Designing a minibinder against a bacterial STAS domain

The site on this bacterial STAS domain-containing protein mixes exposed hydrophobic side chains with polar and charged groups, spread over helices and loops. A binder has to cover the greasy parts while compensating any polar group that it cuts off from water.

Target sequence: MNYSYEAAGGSLLFRISGDLTMFNVSRLVEGITRAWGENSARQVVLYGDDVSLIDSAAFGMLIKAHAGLLEDGGRICFIGLRPHILSALQQLHLDETLRVYDSLAEASEDSLPLRPLNGGRGQRAIEL

Starting binder, 87 residues: HLEKELEELEERLEEVADEVIEILEKAGDYKLAEKVRDAVDMMFDLIEFAKEKSGGKLSEEQIRLLKKELRKEIRLLREVAEREANQ

This is the structural model for those sequences.
Amino acid sequence: MNYSYEAAGGSLLFRISGDLTMFNVSRLVEGITRAWGENSARQVVLYGDDVSLIDSAAFGMLIKAHAGLLEDGGRICFIGLRPHILSALQQLHLDETLRVYDSLAEASEDSLPLRPLNGGRGQRAIEL
Amino acid sequence: HLEKELEELEERLEEVADEVIEILEKAGDYKLAEKVRDAVDMMFDLIEFAKEKSGGKLSEEQIRLLKKELRKEIRLLREVAEREANQ
């Protein structure tokens, strides 16, 4: 599993390739946590088009990481998931928590109204 | 019924994980043993999270999906133990 990220427009954009499994997902979560701590952002966006598998332990870890970001006024979401992964997420109602969007514009628009006034790092990007 | 079968697979996963962790720790592979422990804990957290989002009760389709995932996790853990034993 490989990933890279960049900061753009109040989002941390993670591009992920390969499989997300119980053996490697912690490395991604550590990268997300580090990037979140080093940047002012409203959300973390995971591009999932090149991810061929997400196992259940990896989903659980991502949900836990998402919950941690919520406490700091952020969130984790996806842009694009392969159909079998999206279907599993939907069947378990996990897509109500880990939102999946078709584009960055949609993800960014959906992130605006939920940001707390005194929330964490998201408030530092109030200059539009 | 289906909920009992899910609970039985959860218990089996715990048993296999304990065995695999012991094997890995005896081999000095403490980092992998920690990853196995974390992964199993996350699997149980996922099941509880899905229950909460479903009003406290899993649907038949959700139980079938989770049983399939538990069986895959058990198989994966057994493969980890086999690779360690062959070193």

The binder meets the target with its second and third helices. Each step makes substitutions in the best binder so far, called the reference, and they carry forward only if the new design ranks higher. All structures and outcomes here are computed predictions, untested by experiment.

Step 1. L65->R + L66->I is predicted to impair binding. Both original helix 3 leucines rest on target L92, with L65 also reaching target A88. The variant cannot be placed reliably, so its contacts are unknown, though a charged arginine may suit this nonpolar patch poorly.

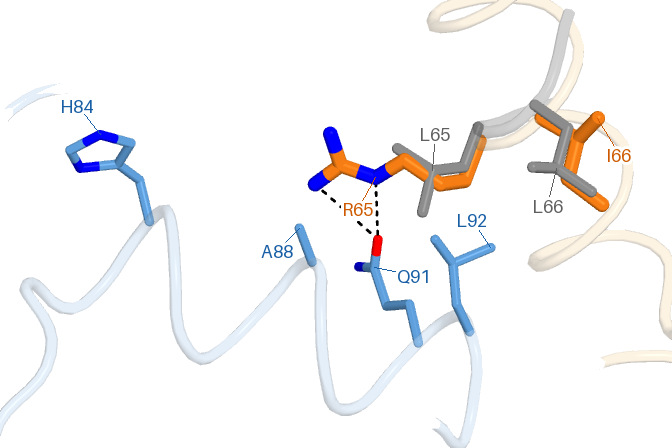
L65->R + L66->I near target A88, Q91 and L92, with old side chains gray, new ones orange and target residues blue. Here and below, any dashes link polar atoms that lie close in one sampled model; a bond that most other predictions lack is treated as absent in the text.

Step 2. With S54->F + E73->L, the design ranks lower. In the reference, S54 on helix 2 grazes target H93, and E73 on helix 3 lies near the like charge of target D55. Removing that apparent repulsion might seem helpful, but the modelled complex is too uncertain to explain the loss.

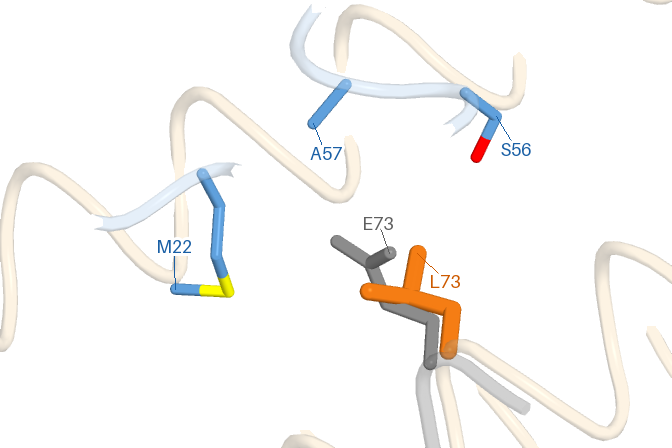
E73->L beside target M22, S56 and A57.

Step 3. L32->Y + E69->Q leaves predicted binding about the same. On helix 2, tyrosine lies against target F23 as leucine did. On helix 3, glutamine trades the glutamate's hydrogen bond to target S56 for one to that residue's backbone, so both roles are largely preserved.

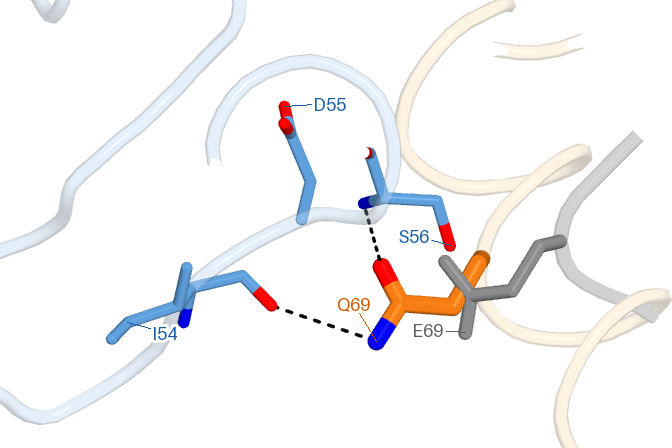
E69->Q with target I54, D55 and S56.

Step 4. K35->F + E69->L makes little difference to the ranking. The helix 2 phenylalanine settles on target S26, which lysine only brushed. Leucine gives up the hydrogen bond to target S56, but binder E73 forms one instead, perhaps compensating.

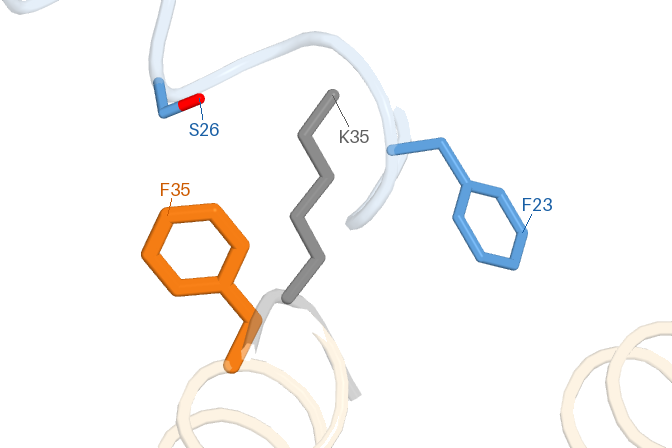
K35->F near target F23 and S26.

Step 5. The S54->L + L66->I variant is less likely to bind, by the model. The original residues sit by target H93 and L92, respectively, and their replacements have no dependable placement. Isoleucine branches close to the backbone and suits helices less than leucine, a possible cost shared with step 1.

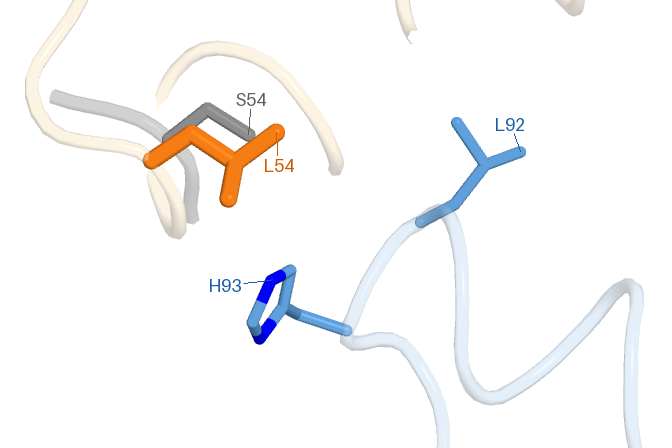
S54->L beside target L92 and H93.

Step 6. K51->R ranks about level with the reference. Neither side chain at this helix 2 position keeps a lasting contact with the target, and the positive charge is conserved.

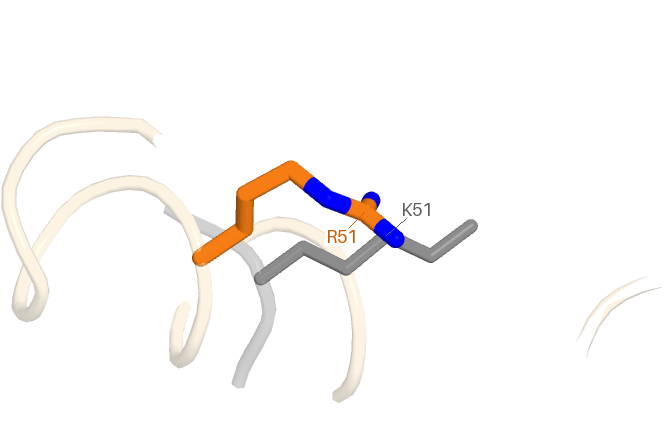
K51->R, with no target residue close enough to show.

Step 7. M43->D is predicted to improve binding and becomes the reference. Where methionine on helix 2 leaned against target S56, aspartate hydrogen bonds to it and to the backbone of target A57. Binder E73 also takes over from E69 in bonding to that serine. The gain could reflect the new bonds or simply a shorter side chain fitting better.

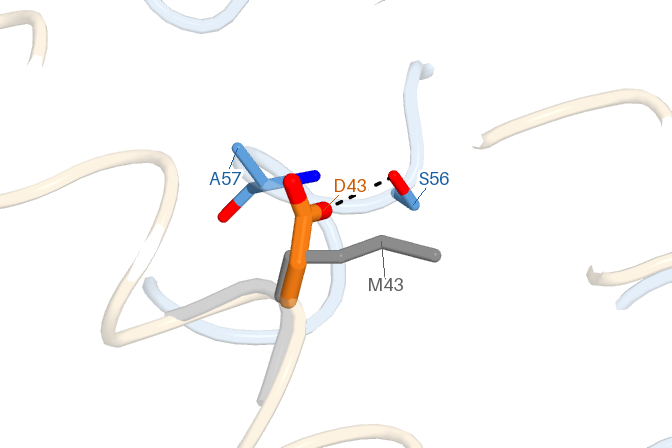
M43->D with target S56 and A57.

Step 8. L46->F has no clear effect on predicted binding. The ring, on helix 2, keeps leucine's contacts with target S56, F59, G60 and L94 and extends to I63 and L92. Binder E73 loses its bond to the serine, which may offset the added packing.

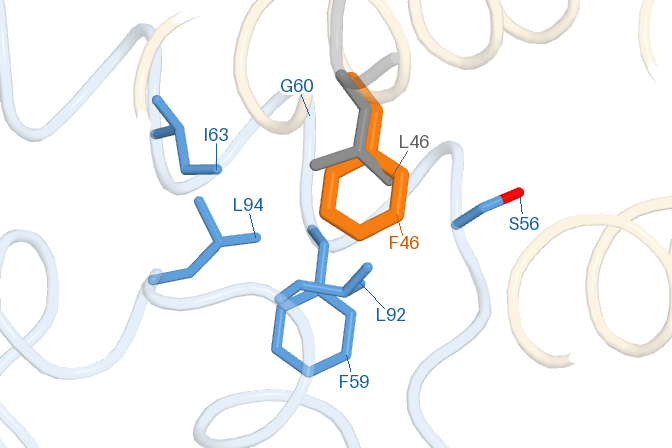
L46->F among target S56, F59, G60, I63, L92 and L94.

Step 9. With A39->G + D43->A, the design is predicted to bind far more tightly, and both helix 2 substitutions are kept. Glycine only skims target M22, where alanine packed, and A43 touches target S56 without aspartate's hydrogen bonds. Binder V36 now reaches target F23, and binder E73 shifts its bond to the backbone of target S56. Smaller residues may let the helix seat more closely, though neither substitution can be credited alone.

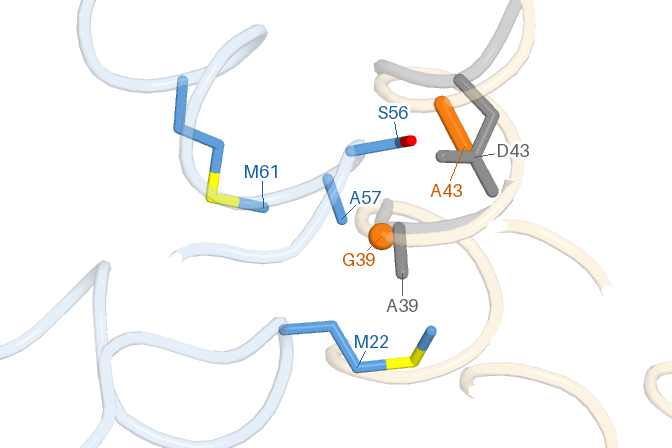
A39->G + D43->A facing target M22, S56, A57 and M61.

Step 10. S54->N + L65->V ranks higher and gives the next reference. Asparagine, like serine, hardly meets target H93, and valine keeps leucine's contacts with target A88, Q91 and L92. The gain may come from adjustments nearby: binder K53 now rests on target H93, and binder Q62 hydrogen bonds to the backbone of target L92.

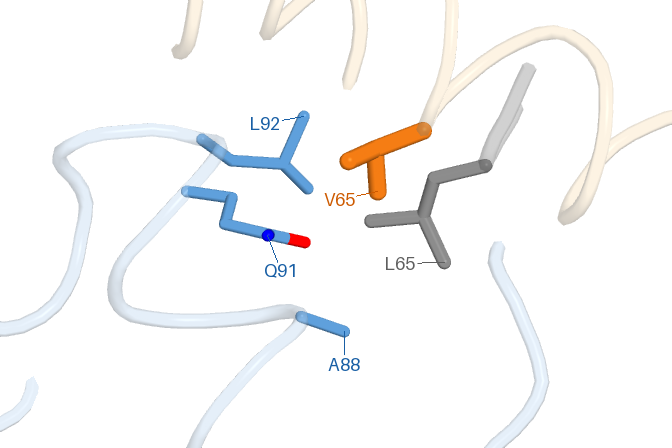
L65->V against target A88, Q91 and L92.

Step 11. Predicted binding holds steady with L46->Y + Q62->E. Tyrosine spreads beyond target S56 and F59 to G60, I63, L92 and L94, while glutamate on helix 3 loses glutamine's bond to the target L92 backbone. The effects may cancel, although a ring brought no benefit in step 8 either.

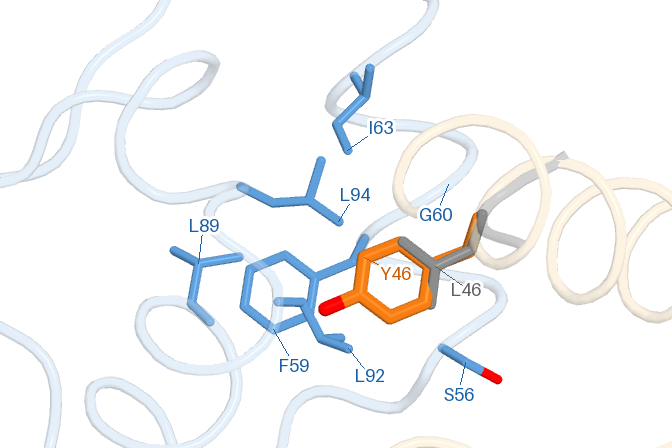
L46->Y among target S56, F59, G60, I63, L92 and L94.

Step 12. M42->G leaves the ranking essentially unchanged. Methionine on helix 2 covers target A57, G60, M61 and K64, and glycine gives up nearly all of this. That packing seems dispensable, or is offset as binder L46 and F49 reach target L92 and L94, respectively.

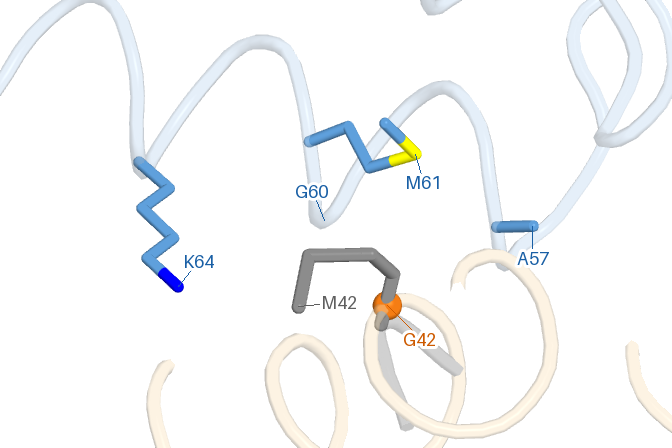
M42->G opposite target A57, G60, M61 and K64.

Step 13. The V65->L + E73->R variant is predicted to bind more weakly. Leucine touches the same residues as valine. Arginine forms a salt bridge with target D55 but loses glutamate's hydrogen bonds to target S56 and the backbone of S56 and A57. Those bonds may outweigh the charge pairing, though partly undoing step 10 could also contribute.

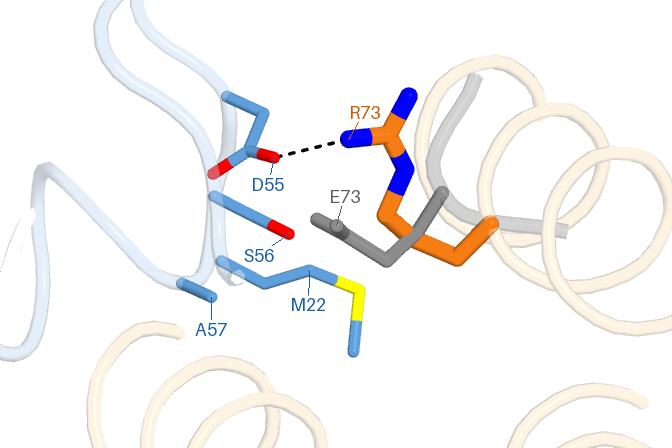
E73->R near target M22, D55, S56 and A57.

Step 14. Q62->K + K72->R is predicted to impair binding. On helix 3, arginine keeps lysine's contact with target L53. K62 lies against target L92 and H93 but lacks glutamine's backbone bond. Step 11 lost that bond without a net penalty, so the new positive charge or the bulkier R72 may matter here.

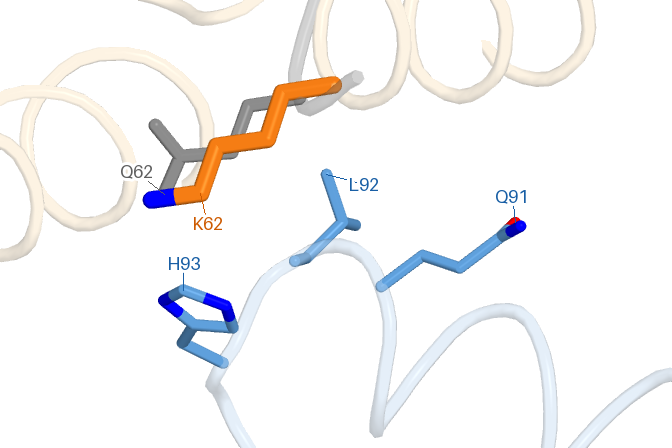
Q62->K beside target Q91, L92 and H93.

Step 15. K53->A + E73->R ranks lower. Alanine on helix 2 still touches target H93, while arginine again exchanges the hydrogen bonds at target S56 and A57 for a salt bridge to D55. Binder V65 is retained this time, which strengthens the suspicion on position 73.

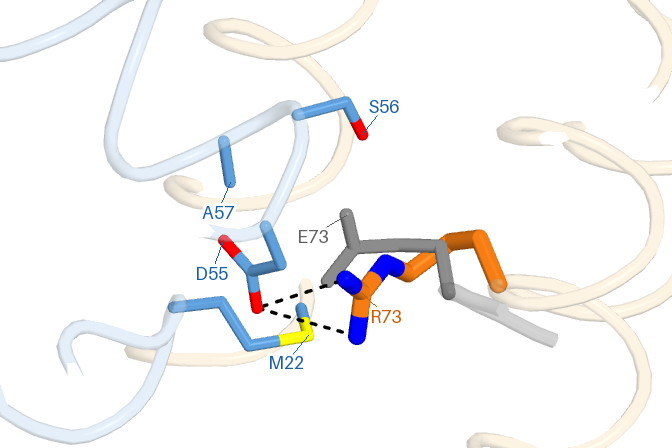
E73->R with target M22, D55, S56 and A57.

Step 16. With E61->Q + E73->K, the design is predicted to bind far worse. Position 61 on helix 3 stays against target Q91. Lysine pairs with target D55 but makes none of glutamate's hydrogen bonds, plausibly because backbone NH groups need an acceptor and lysine can only donate.

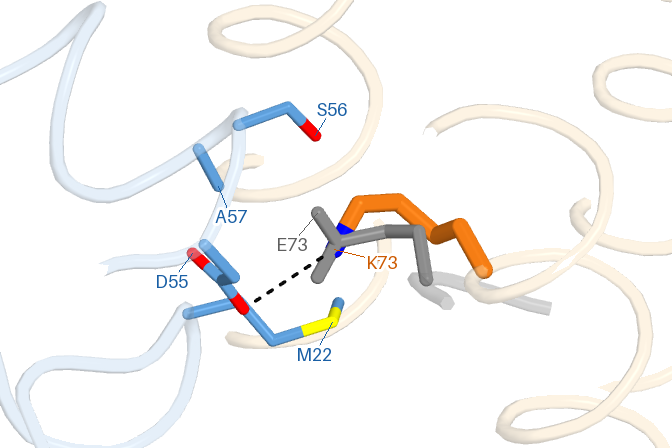
E73->K near target M22, D55, S56 and A57.

Step 17. L66->I + L76->H makes binding less likely, by the model. Isoleucine stays on target L92, while position 76 on helix 3 moves from target D55 to T21 and F23. These contacts offer no clear cause, but L66->I again accompanies a decline.

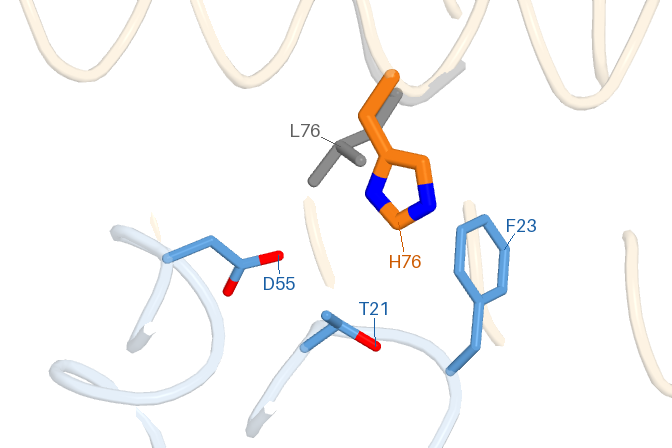
L76->H among target T21, F23 and D55.

Step 18. L46->I + E73->Q ranks far lower. Isoleucine leaves target F59 and picks up G60 and L94. Glutamine removes the like charge near target D55 and still bonds to S56, yet loses the backbone bonds to target S56 and A57. That loss, the altered packing or both may be responsible.

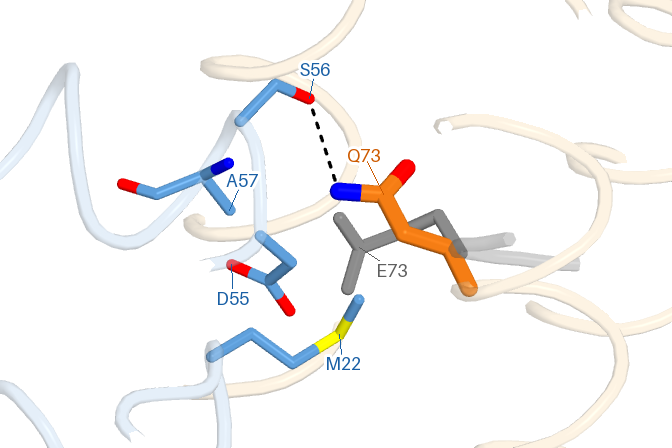
E73->Q beside target M22, D55, S56 and A57.

The best design is the reference from step 10, which carries A39->G + M43->A + S54->N + L65->V. It is predicted to bind far better than the start, and its interface is modelled with confidence.

Final sequence: HLEKELEELEERLEEVADEVIEILEKAGDYKLAEKVRDGVDMAFDLIEFAKEKNGGKLSEEQIRVLKKELRKEIRLLREVAEREANQ

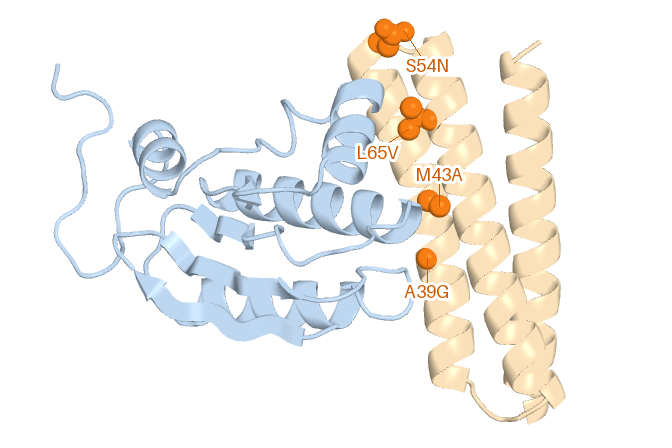
The final complex, with the target pale blue, the binder pale orange and side chains that differ from the start as orange spheres.

The predictions favor a binder that covers the target's hydrophobic patches with nonpolar side chains. Binder L32, V36 and V80 meet target F23, and binder L77 meets target M22. Binder L46 and F49 lie over target F59, G60 and I63, while binder V65 and L66 cover target L92, whose backbone bonds to binder Q62. More packing is not automatically better: rings at binder position 46 bring no clear gain, and the M42 side chain can go at little predicted cost.

Around target S56 and A57, the predictions favor small residues at binder positions 39 and 43, and a glutamate at 73 to accept backbone hydrogen bonds despite nearby target D55. Every design replacing that glutamate ranks lower, although each carries a second substitution. With the same caveat, the predictions favor N54 together with V65 in the binder, and argue against positive charge at 62 or 65, isoleucine at 66 and, most consistently, trading E73 for a salt bridge.